# A Minibinder for an Actinomycetes Monooxygenase, Mutation by Mutation

The target is a monooxygenase from Actinomycetes; the sequence shown may be one domain of it.

Target sequence: MTSMVTLAELDTASFRAAMAHFPTGVTLIAQGTPPDLEVMTANSFMSVSLQPMLVLISVQLGSRMRLRLDQTDTFAVHVLHADQQELAAVFARHDRPSGLEAARLLTEPVASFECVQHARHRAGDHVLYLGRVTAIRVSPEPAPSLLFHRGMFGSTT

Starting binder sequence: SLDELLEEVIIENKEDIKEVLEELAKQFPVSHLKFKENAVKARISIKKAYIKVILFDKNDKPVDRFYFVKEEPGTGILEFIKKLKNLQ

Backbone model:
Amino acid sequence: MTSMVTLAELDTASFRAAMAHFPTGVTLIAQGTPPDLEVMTANSFMSVSLQPMLVLISVQLGSRMRLRLDQTDTFAVHVLHADQQELAAVFARHDRPSGLEAARLLTEPVASFECVQHARHRAGDHVLYLGRVTAIRVSPEPAPSLLFHRGMFGSTT
Amino acid sequence: SLDELLEEVIIENKEDIKEVLEELAKQFPVSHLKFKENAVKARISIKKAYIKVILFDKNDKPVDRFYFVKEEPGTGILEFIKKLKNLQ
Repeated sequence: MTSMVTLAELDTASFRAAMAHFPTGVTLIAQGTPPDLEVMTANSFMSVSLQPMLVLISVQLGSRMRLRLDQTDTFAVHVLHADQQELAAVFARHDRPSGLEAARLLTEPVASFECVQHARHRAGDHVLYLGRVTAIRVSPEPAPSLLFHRGMFGSTT
Repeated sequence: SLDELLEEVIIENKEDIKEVLEELAKQFPVSHLKFKENAVKARISIKKAYIKVILFDKNDKPVDRFYFVKEEPGTGILEFIKKLKNLQ
């Protein structure tokens, strides 16, 4: 009887597992206004530049949100509060609500960034969108932010 | 600096606050502007690079905060400033 130690294969699942060690905030990407509203949960949000104020989002090439972003000039990013875990779960699903139903579910986030598109770049199976920030809304109360780490929701305290 | 204060206005009337926020939303694309009903005072700070708005409730507690980013720092919004001055 022979026992062999096999090396773990690097695949999409192992790449995601490795990346999951990097904790992130959780956002909603929103485009449009009711009744023409699309909303999607994302954790691929970063600041890019201070002058001009630029942010970055990464959206799967095949998503409905990508199609909208290619046909429009604006989007918003909402940074979620720790108490908004269920909201994040709802909009992470493929069958997520849109339009007026999505609008009725939205609650105030920790912060919101209103953007006009500055540039975009195809990056493998995603598209990167740079947004120039035109308005910011910030909750005046200190609030814990929703975290995503190792496939699980958490909070900053 | 980009945070240099150019003008500051206090508005203590709910309908005037709503009107000002709606005017700002027209000039700066904003997809989700909802007026908070408990806001009774606004402090509007016109800075070199942005307009800062803080809303307060009846107990002088901040209840909302907005930053409207100017496309070009230092540019005036003369008609907006004149409208604000008329509301004081």

All structures and binding effects described here are computed, not measured: they are likely, but nobody has verified them.

## Trial 1: p.Val30Tyr + p.Ser31Lys + p.Val69His

Binder residues Val30 and Ser31 share a loop. Val30 packs against the target's Glu114, and Ser31 hydrogen-bonds to the same glutamate, partly through its backbone. Val69, on the fourth strand, pairs with the backbone of the target's Thr134 and packs against the target's Met53, Val133 and Thr134.

The triple mutant is predicted to bind far worse, so the running best remains the starting design. The model cannot place the variant reliably, which leaves its new contacts unreadable. One plausible factor is that histidine is more polar than valine, a poor match for the nonpolar part of the surface around position 69.

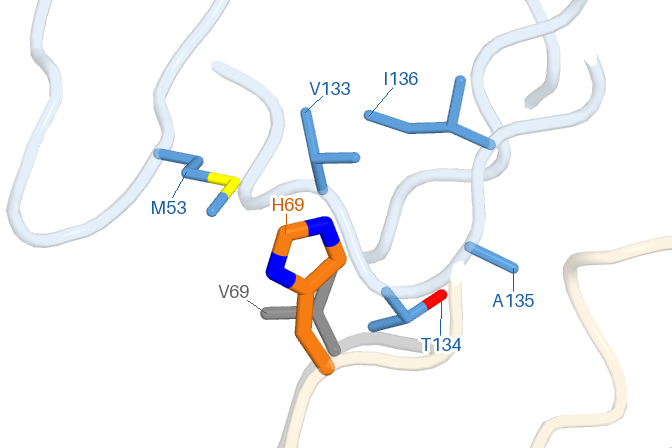
Close-up of p.Val69His laid onto the earlier design's pose, with the old side chain gray, the new one orange, and target residues Met53, Val133, Thr134, Ala135 and Ile136 blue. Throughout, dashed lines are the polar contacts of just the one model drawn; a bond that most other predictions lack is treated as absent in the text.

## Trial 2: p.Pro62Ile + p.Asp64Glu + p.Tyr67Asn

Pro62, in a loop, makes only slight contact with the target's Pro140 and Glu141. Asp64, on the fourth strand, forms a salt bridge with the target's Arg137, although the target's Glu108, of like charge, is also close. Tyr67, on the same strand, pairs with the backbone of the target's Ile136 and packs against it.

Predicted binding is greatly reduced, and none of the three mutations is kept. Again the variant has no dependable placement. Glutamate preserves the charge of Asp64, so charge loss is not the explanation; asparagine, smaller and more polar than tyrosine, probably offers Ile136 a poorer surface.

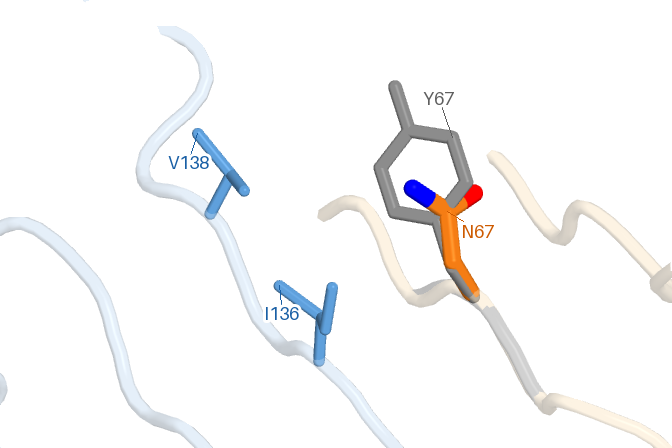
Close-up of p.Tyr67Asn laid onto the earlier design's pose, with target residues Ile136 and Val138.

## Trial 3: p.Pro29Lys + p.Arg65Ile

Pro29, in the loop after the first helix, lightly touches the target's Glu114 and Thr134. Arg65, on the fourth strand, pairs with the backbone of the target's Val138.

The double mutant is expected to be a stronger binder, and both mutations are carried forward. Ile65 keeps the strand pairing and now packs against the target's Pro140, a contact that nonpolar isoleucine likely suits better than charged arginine. Lys29 still makes only light contact, now reaching the target's Val116 as well. Elsewhere, the backbones of Phe28 and Lys34 gain hydrogen bonds to the target's Thr134 and Arg137, while Leu2 loses its packing on the target's Gln51. The two mutations arrive together, so neither can claim the gain.

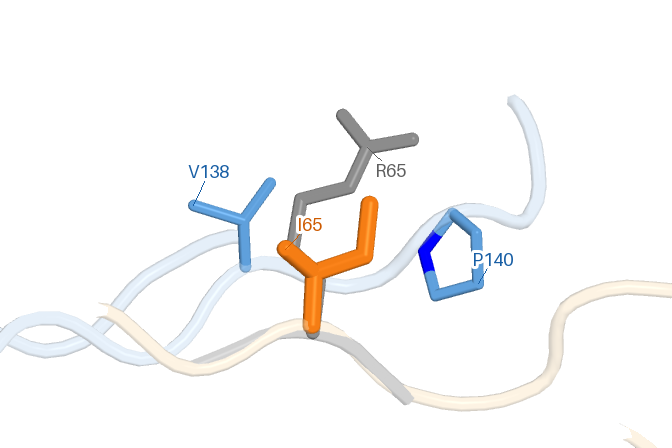
Close-up of p.Arg65Ile, with target residues Val138 and Pro140.

## Trial 4: p.Val30Tyr + p.Val63Ile + p.Phe66Glu

Val30 packs against the target's Glu114. Val63, on the fourth strand, grazes the target's Pro140, and Phe66, further along that strand, packs against the target's Arg137.

Predicted affinity decreases sharply, and the running best stands. No trustworthy contacts emerge for the variant. Glu66 would bring a charge opposite to that of Arg137, yet this evidently does not rescue the design. The much larger side chain at position 30 may be part of the problem, as it may be in trial 1.

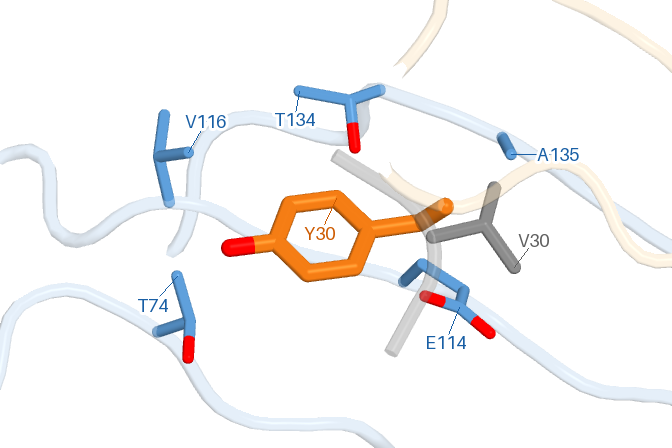
Close-up of p.Val30Tyr, with target residues Thr74, Glu114, Val116, Thr134 and Ala135.

## Trial 5: p.Tyr67Leu + p.Val69Gln + p.Glu71Ala

Tyr67 pairs with and packs against the target's Ile136. Val69 pairs with the target's Thr134 and packs against it and the target's Met53. Glu71, in the loop after the strand, lightly touches the target's Arg132.

This combination is predicted to weaken binding, and it is set aside. Leu67 retains both of tyrosine's contacts. Gln69 keeps the pairing and Met53 but no longer packs on Thr134, and Ala71 has no lasting contact. Lys29 gains a salt bridge with the target's Asp73, which does not make up the difference. Losing a negative charge near positively charged Arg132 is a likely contributor.

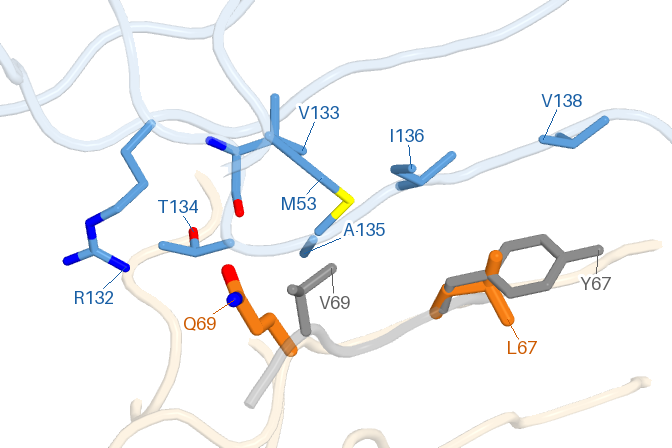
Close-up of p.Val69Gln and p.Tyr67Leu, with target residues Met53, Arg132, Val133, Thr134, Ala135, Ile136 and Val138.

## Trial 6: p.Ile65His + p.Tyr67Val + p.Val69Gln

All three positions lie on the fourth strand and pair with the target's backbone: Ile65 with Val138, Tyr67 with Ile136, Val69 with Thr134. Their side chains pack against the target's Pro140, Ile136, and Met53 with Thr134, respectively.

The variant is expected to be a far weaker binder, and the running best is unchanged. Its position on the target is too uncertain to interpret. Polar histidine and glutamine replace nonpolar side chains here, which probably costs favorable packing, though the shares of the three mutations cannot be separated.

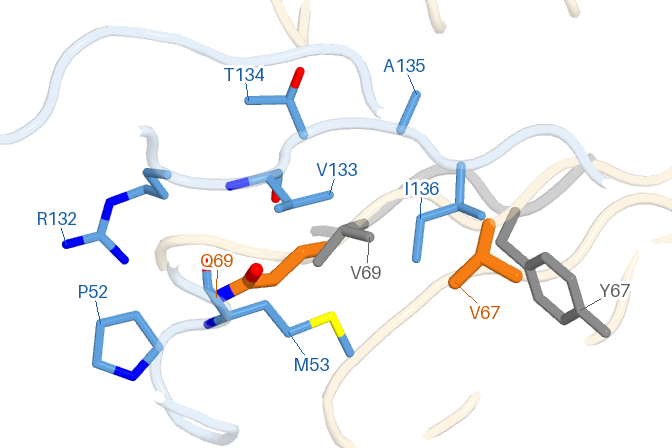
Close-up of p.Val69Gln and p.Tyr67Val, with target residues Pro52, Met53, Arg132, Val133, Thr134, Ala135 and Ile136.

## Trial 7: p.Glu12Thr + p.His32Phe

Glu12 has no lasting contact with the target. His32, in the loop after the first helix, packs against the target's Pro34.

Predicted binding is improved, and both mutations join the running best. Phe32 still packs against Pro34, and Lys29 now packs against the target's Val116. Phenylalanine is less polar than histidine, which may suit the proline better. Thr12 remains without contact, so any contribution from it is not visible at the interface.

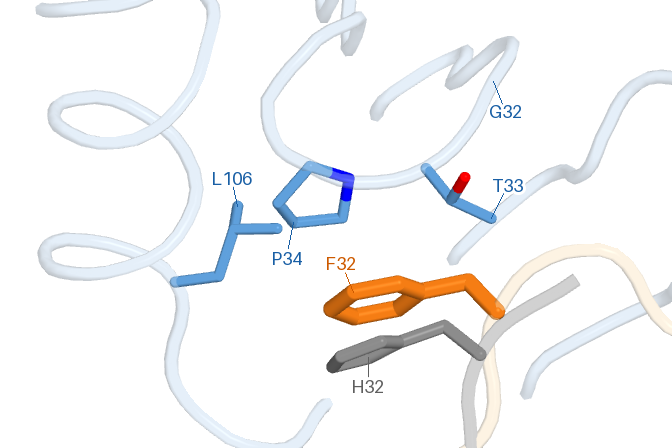
Close-up of p.His32Phe, with target residues Gly32, Thr33, Pro34 and Leu106.

## Trial 8: p.Phe28Leu + p.Phe68Arg

Phe28, in the first helix, hydrogen-bonds through its backbone to the target's Thr134. Phe68, on the fourth strand, packs against the target's Ala135.

The pair is predicted to bind far worse, and neither mutation is retained. Leu28 has no steady contact. The Arg68 side chain hydrogen-bonds to the backbone of Thr134 and packs against Thr134 and Ala135, yet these additions do not compensate. Phe32 leaves Pro34 for the target's Ser112, Glu114 and Ala135, and Val69 loses Met53. Placing a charged side chain against nonpolar Ala135 is a probable cost.

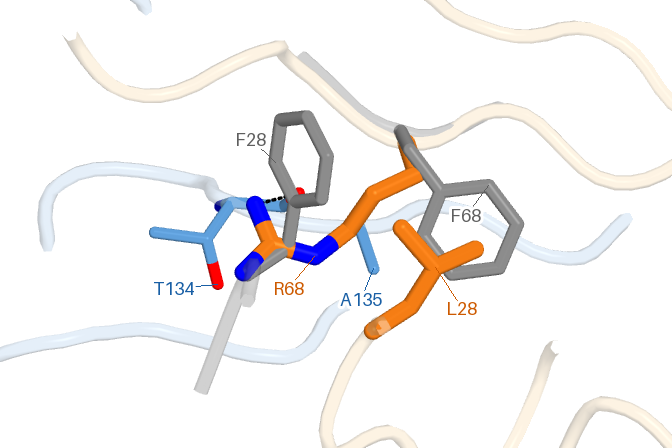
Close-up of p.Phe68Arg and p.Phe28Leu, with target residues Thr134 and Ala135.

## Trial 9: p.Ile65Met + p.Phe66Tyr

Ile65 pairs with the target's Val138 and packs against the target's Pro140. Its neighbor Phe66 packs against the target's Arg137.

Predicted affinity decreases, and the running best holds. Met65 keeps the pairing but not the packing on Pro140; Tyr66 still packs against Arg137. Lys29 and Phe32 also lose their packing on the target's Val116 and Pro34. These losses agree with the result but do not show which mutation is responsible.

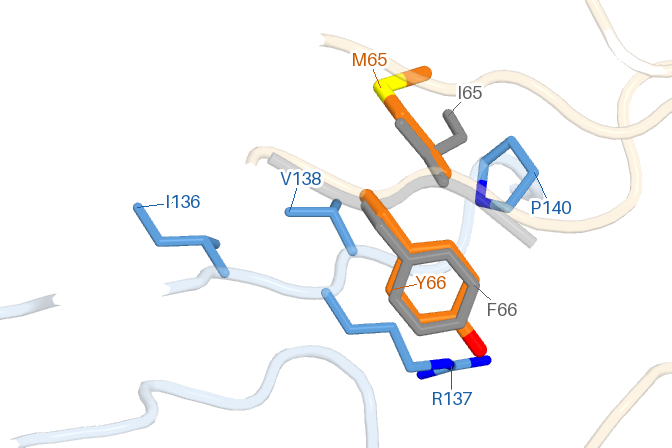
Close-up of p.Ile65Met and p.Phe66Tyr, with target residues Ile136, Arg137, Val138 and Pro140.

## Trial 10: p.Ser31Asn + p.Ile65Met + p.Phe66Ile

Ser31 hydrogen-bonds to the target's Glu114, Ile65 pairs with Val138 and packs on Pro140 of the target, and Phe66 packs against the target's Arg137.

Predicted binding is essentially unchanged, so the running best keeps its original residues. Asn31 gives up the bonds to Glu114 but hydrogen-bonds to the target's Thr74 and packs against its Thr33. Met65 again loses Pro140, while Ile66 still packs against Arg137. Asparagine is polar like serine, which may be why one hydrogen-bonding partner can stand in for another.

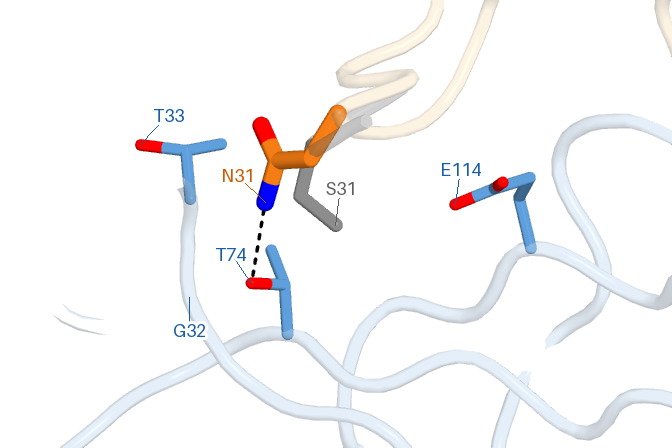
Close-up of p.Ser31Asn, with target residues Gly32, Thr33, Thr74 and Glu114.

## Trial 11: p.Val30Ala + p.Ser31Thr + p.Val63Ile

Val30 packs against the target's Glu114, Ser31 hydrogen-bonds to that same residue, and Val63 barely meets the target's Pro140.

The triple mutant is predicted to strengthen binding, and all three mutations are carried forward. Ala30 still packs against Glu114, and Ile63 makes the same slight contact as valine. Thr31 keeps its backbone hydrogen bond to Glu114 and adds packing on the target's Thr33, perhaps because threonine has a methyl group that serine lacks. Which mutation matters most is not resolved.

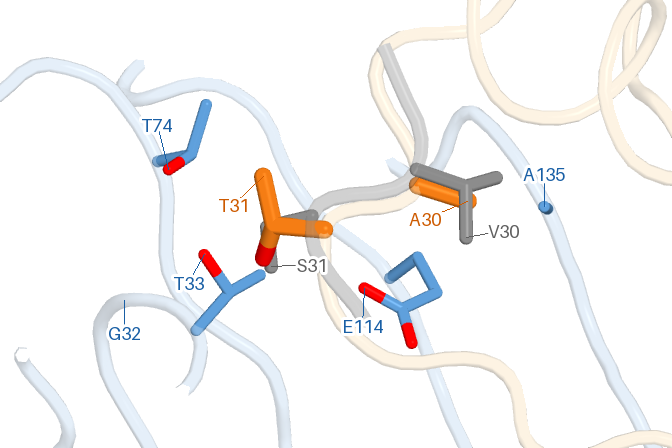
Close-up of p.Ser31Thr and p.Val30Ala, with target residues Gly32, Thr33, Thr74, Glu114 and Ala135.

## Trial 12: p.Phe28Trp + p.Phe68Thr

Phe28 contributes a backbone hydrogen bond to the target's Thr134, and Phe68 packs against the target's Ala135.

Predicted binding is greatly reduced, and both mutations are dropped. Trp28 packs against five target residues, Ser112, Glu114, Ala135, Ile136 and Arg137, and the Thr68 side chain hydrogen-bonds to the backbone of Thr134. However, the whole binder shifts, and Ala30 and Thr31 lose their contacts with Glu114. Tryptophan's greater size may drive the shift; more contact at one position does not guarantee a better interface.

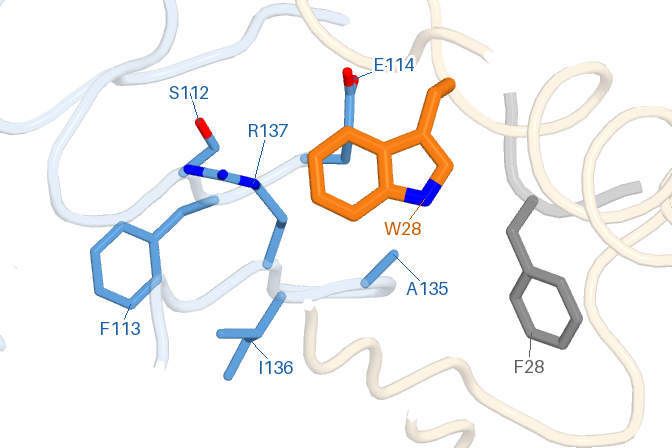
Close-up of p.Phe28Trp, with the old binder laid onto the new pose and target residues Ser112, Phe113, Glu114, Ala135, Ile136 and Arg137.

## Trial 13: p.Ile63Val + p.Ile65Met

Ile63 only grazes the target's Pro140. Ile65 packs against that proline and pairs with the target's Val138.

The variant is expected to bind about as well as the running best, which is kept. Val63 makes the same slight contact, and Met65 holds the pairing without the packing. Leu33 gains packing on the target's Pro34, and the Lys34 side chain a hydrogen bond to the backbone of the target's Leu106. All the side chains exchanged are nonpolar, which may explain the small effect.

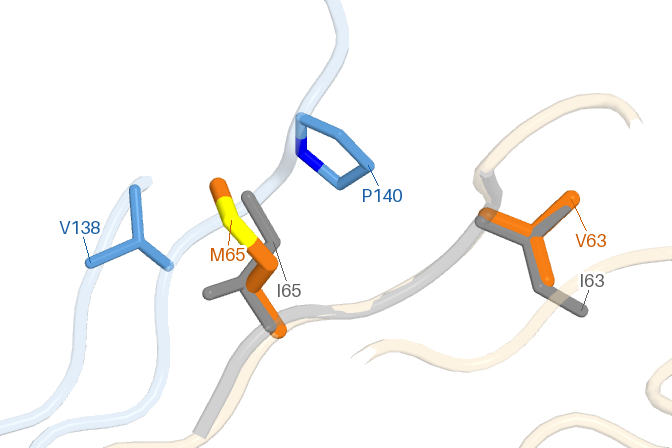
Close-up of p.Ile65Met and p.Ile63Val, with target residues Val138 and Pro140.

## Trial 14: p.Asp64Leu + p.Phe66Met

Asp64 forms a salt bridge with the target's Arg137 despite the nearby Glu108 of the target. Phe66 packs against the same arginine.

The double mutant is predicted to bind far worse, and the running best stays in place. Leu64 and Met66 both pack against Arg137, but the salt bridge is gone. Loss of the negative charge is the likeliest reason, although the change at position 66 may contribute.

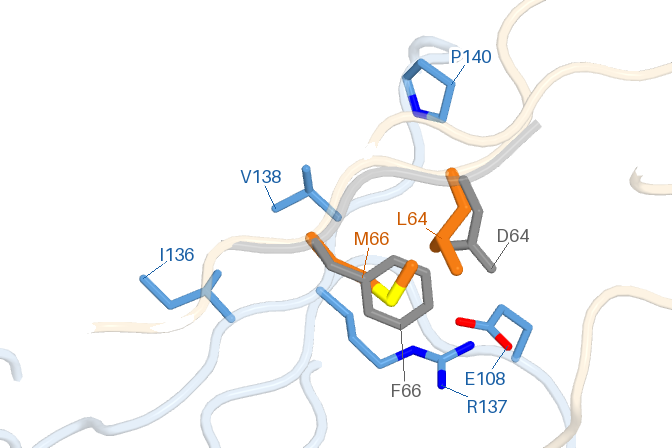
Close-up of p.Asp64Leu and p.Phe66Met, with target residues Glu108, Ile136, Arg137, Val138 and Pro140.

## Trial 15: p.Phe28Leu + p.Glu71Tyr

Phe28 holds its backbone hydrogen bond to the target's Thr134, and Glu71 packs against the target's Arg132.

This pair is predicted to weaken binding, and neither mutation is adopted. Leu28 and Tyr71 both lack steady contacts, and Lys29 loses the target's Val116. Lys61 gains packing on the target's Glu141, without making up for the losses. As with alanine in trial 5, tyrosine removes the negative charge facing Arg132, a plausible part of the cost.

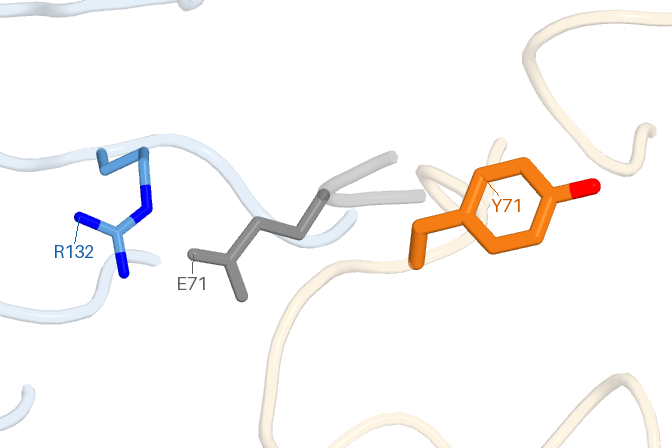
Close-up of p.Glu71Tyr, with target residue Arg132.

## Trial 16: p.Leu2Pro + p.Lys58Glu + p.Lys70Leu

Leu2, near the start of the chain, brushes the target's Gln51. Lys58 and Lys70, both in loops, have no steady contact with the target.

Predicted affinity increases, and all three mutations enter the running best. None of the new residues holds a steady contact, and Pro2 even gives up the touch on Gln51. The contacts therefore do not explain the improvement.

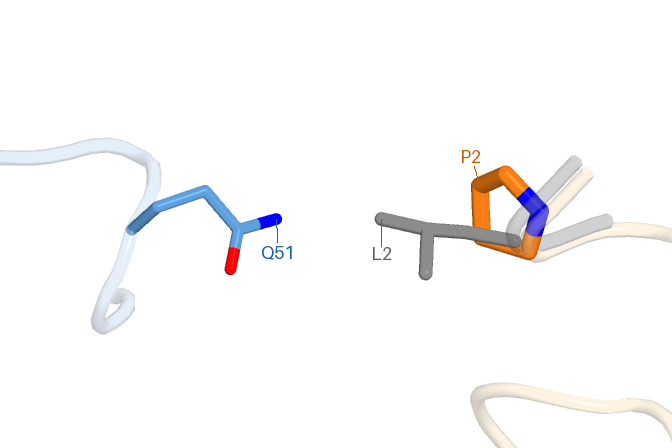
Close-up of p.Leu2Pro, with target residue Gln51.

## Trial 17: p.Ala30Phe + p.Phe32Ile + p.Asp64Ala

Ala30 packs against the target's Glu114. In the running best, Phe32 is now modelled against the target's Glu114, Ala135, Ile136 and Arg137, with a backbone hydrogen bond to Glu114. Asp64 keeps its salt bridge with the target's Arg137.

The variant is expected to be a far weaker binder, and the running best is retained. Phe30 packs against Glu114 and Ala135, but Ile32 has no steady contact and Ala64 only slight ones. Thr31 also loses Thr33, and Lys61 its salt bridge with Glu141. Losing phenylalanine's broad aromatic surface at position 32 probably matters, alongside the missing charge at 64.

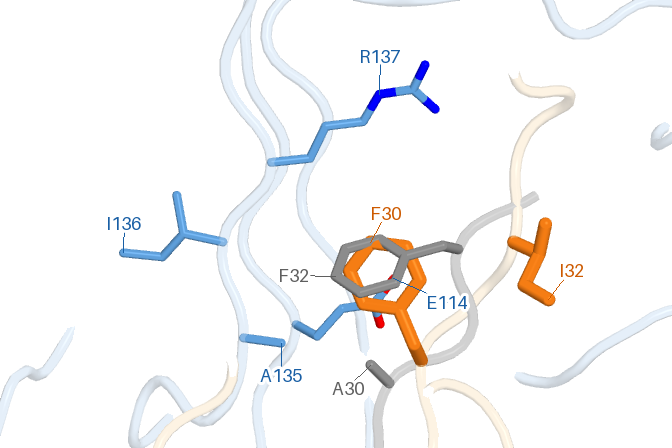
Close-up of p.Phe32Ile and p.Ala30Phe, with target residues Glu114, Ala135, Ile136 and Arg137.

## Trial 18: p.Ala30Leu + p.Phe32Lys

Ala30 packs against the target's Glu114, and Phe32 covers the target's Glu114, Ala135, Ile136 and Arg137.

Predicted binding is much reduced, and the running best does not change. Leu30 still packs against Glu114, but Lys32 only skims the target's Leu106 and Glu114. Phe28 loses its backbone bond to Thr134, and Lys29 its salt bridge with Asp73. Lysine's charge could attract Glu114, but it likely cannot replace the aromatic surface of phenylalanine.

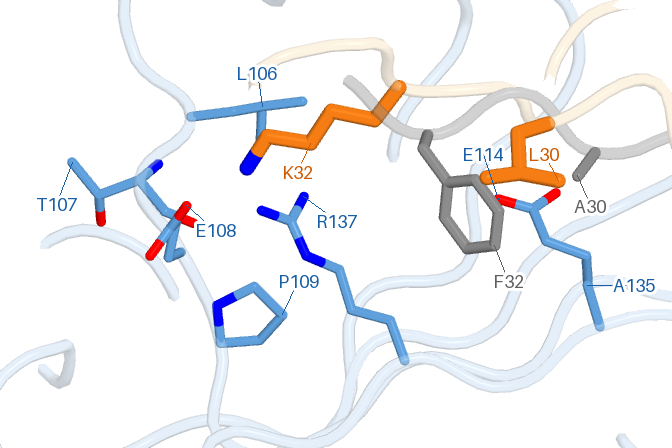
Close-up of p.Phe32Lys and p.Ala30Leu, with target residues Leu106, Thr107, Glu108, Pro109, Glu114, Ala135 and Arg137.

## The best design

The overall best is the design reached in trial 16. It combines the mutations of trials 3, 7, 11 and 16, and is predicted to bind far better than the starting design.

Final binder sequence: SPDELLEEVIITNKEDIKEVLEELAKQFKATFLKFKENAVKARISIKKAYIKVILFDENDKPIDIFYFVLEEPGTGILEFIKKLKNLQ

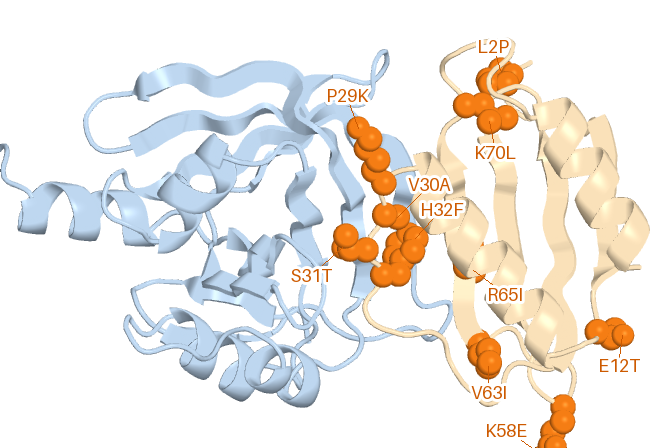
The whole final complex, with the target pale blue, the binder pale orange, and the side chains that differ from the start shown as orange spheres.

## What this target wants from a binder

The predictions favor a fourth strand that pairs with the target's edge from Thr134 to Val138. Along it, position 65 favors a nonpolar side chain: isoleucine packs on Pro140, and methionine is tolerated in two of three combinations. Position 67 favors tyrosine over asparagine, leucine or valine, and position 69 favors valine over histidine or glutamine. Phenylalanine at 68 fares better than arginine or threonine. Position 66 is less clear: isoleucine appears in a neutral combination, while tyrosine, methionine and glutamate appear only in losing ones.

Charge matters at two places. Aspartate at 64 faces Arg137, and even glutamate appears only in a losing combination; glutamate at 71 faces Arg132. Removing either negative charge accompanies weaker predicted binding every time.

In the loop after the first helix, the predictions favor phenylalanine at 32, a small alanine at 30 beside Glu114, and a small polar residue, preferably threonine, at 31. Bulky side chains at 30 are best avoided, as are replacements for Phe28, whose backbone bonds to Thr134. Lysine at 29 can reach Asp73.

These lessons keep their doubt, because every trial changes several residues at once. The gain in trial 16 is also a reminder that contacts alone do not account for every prediction.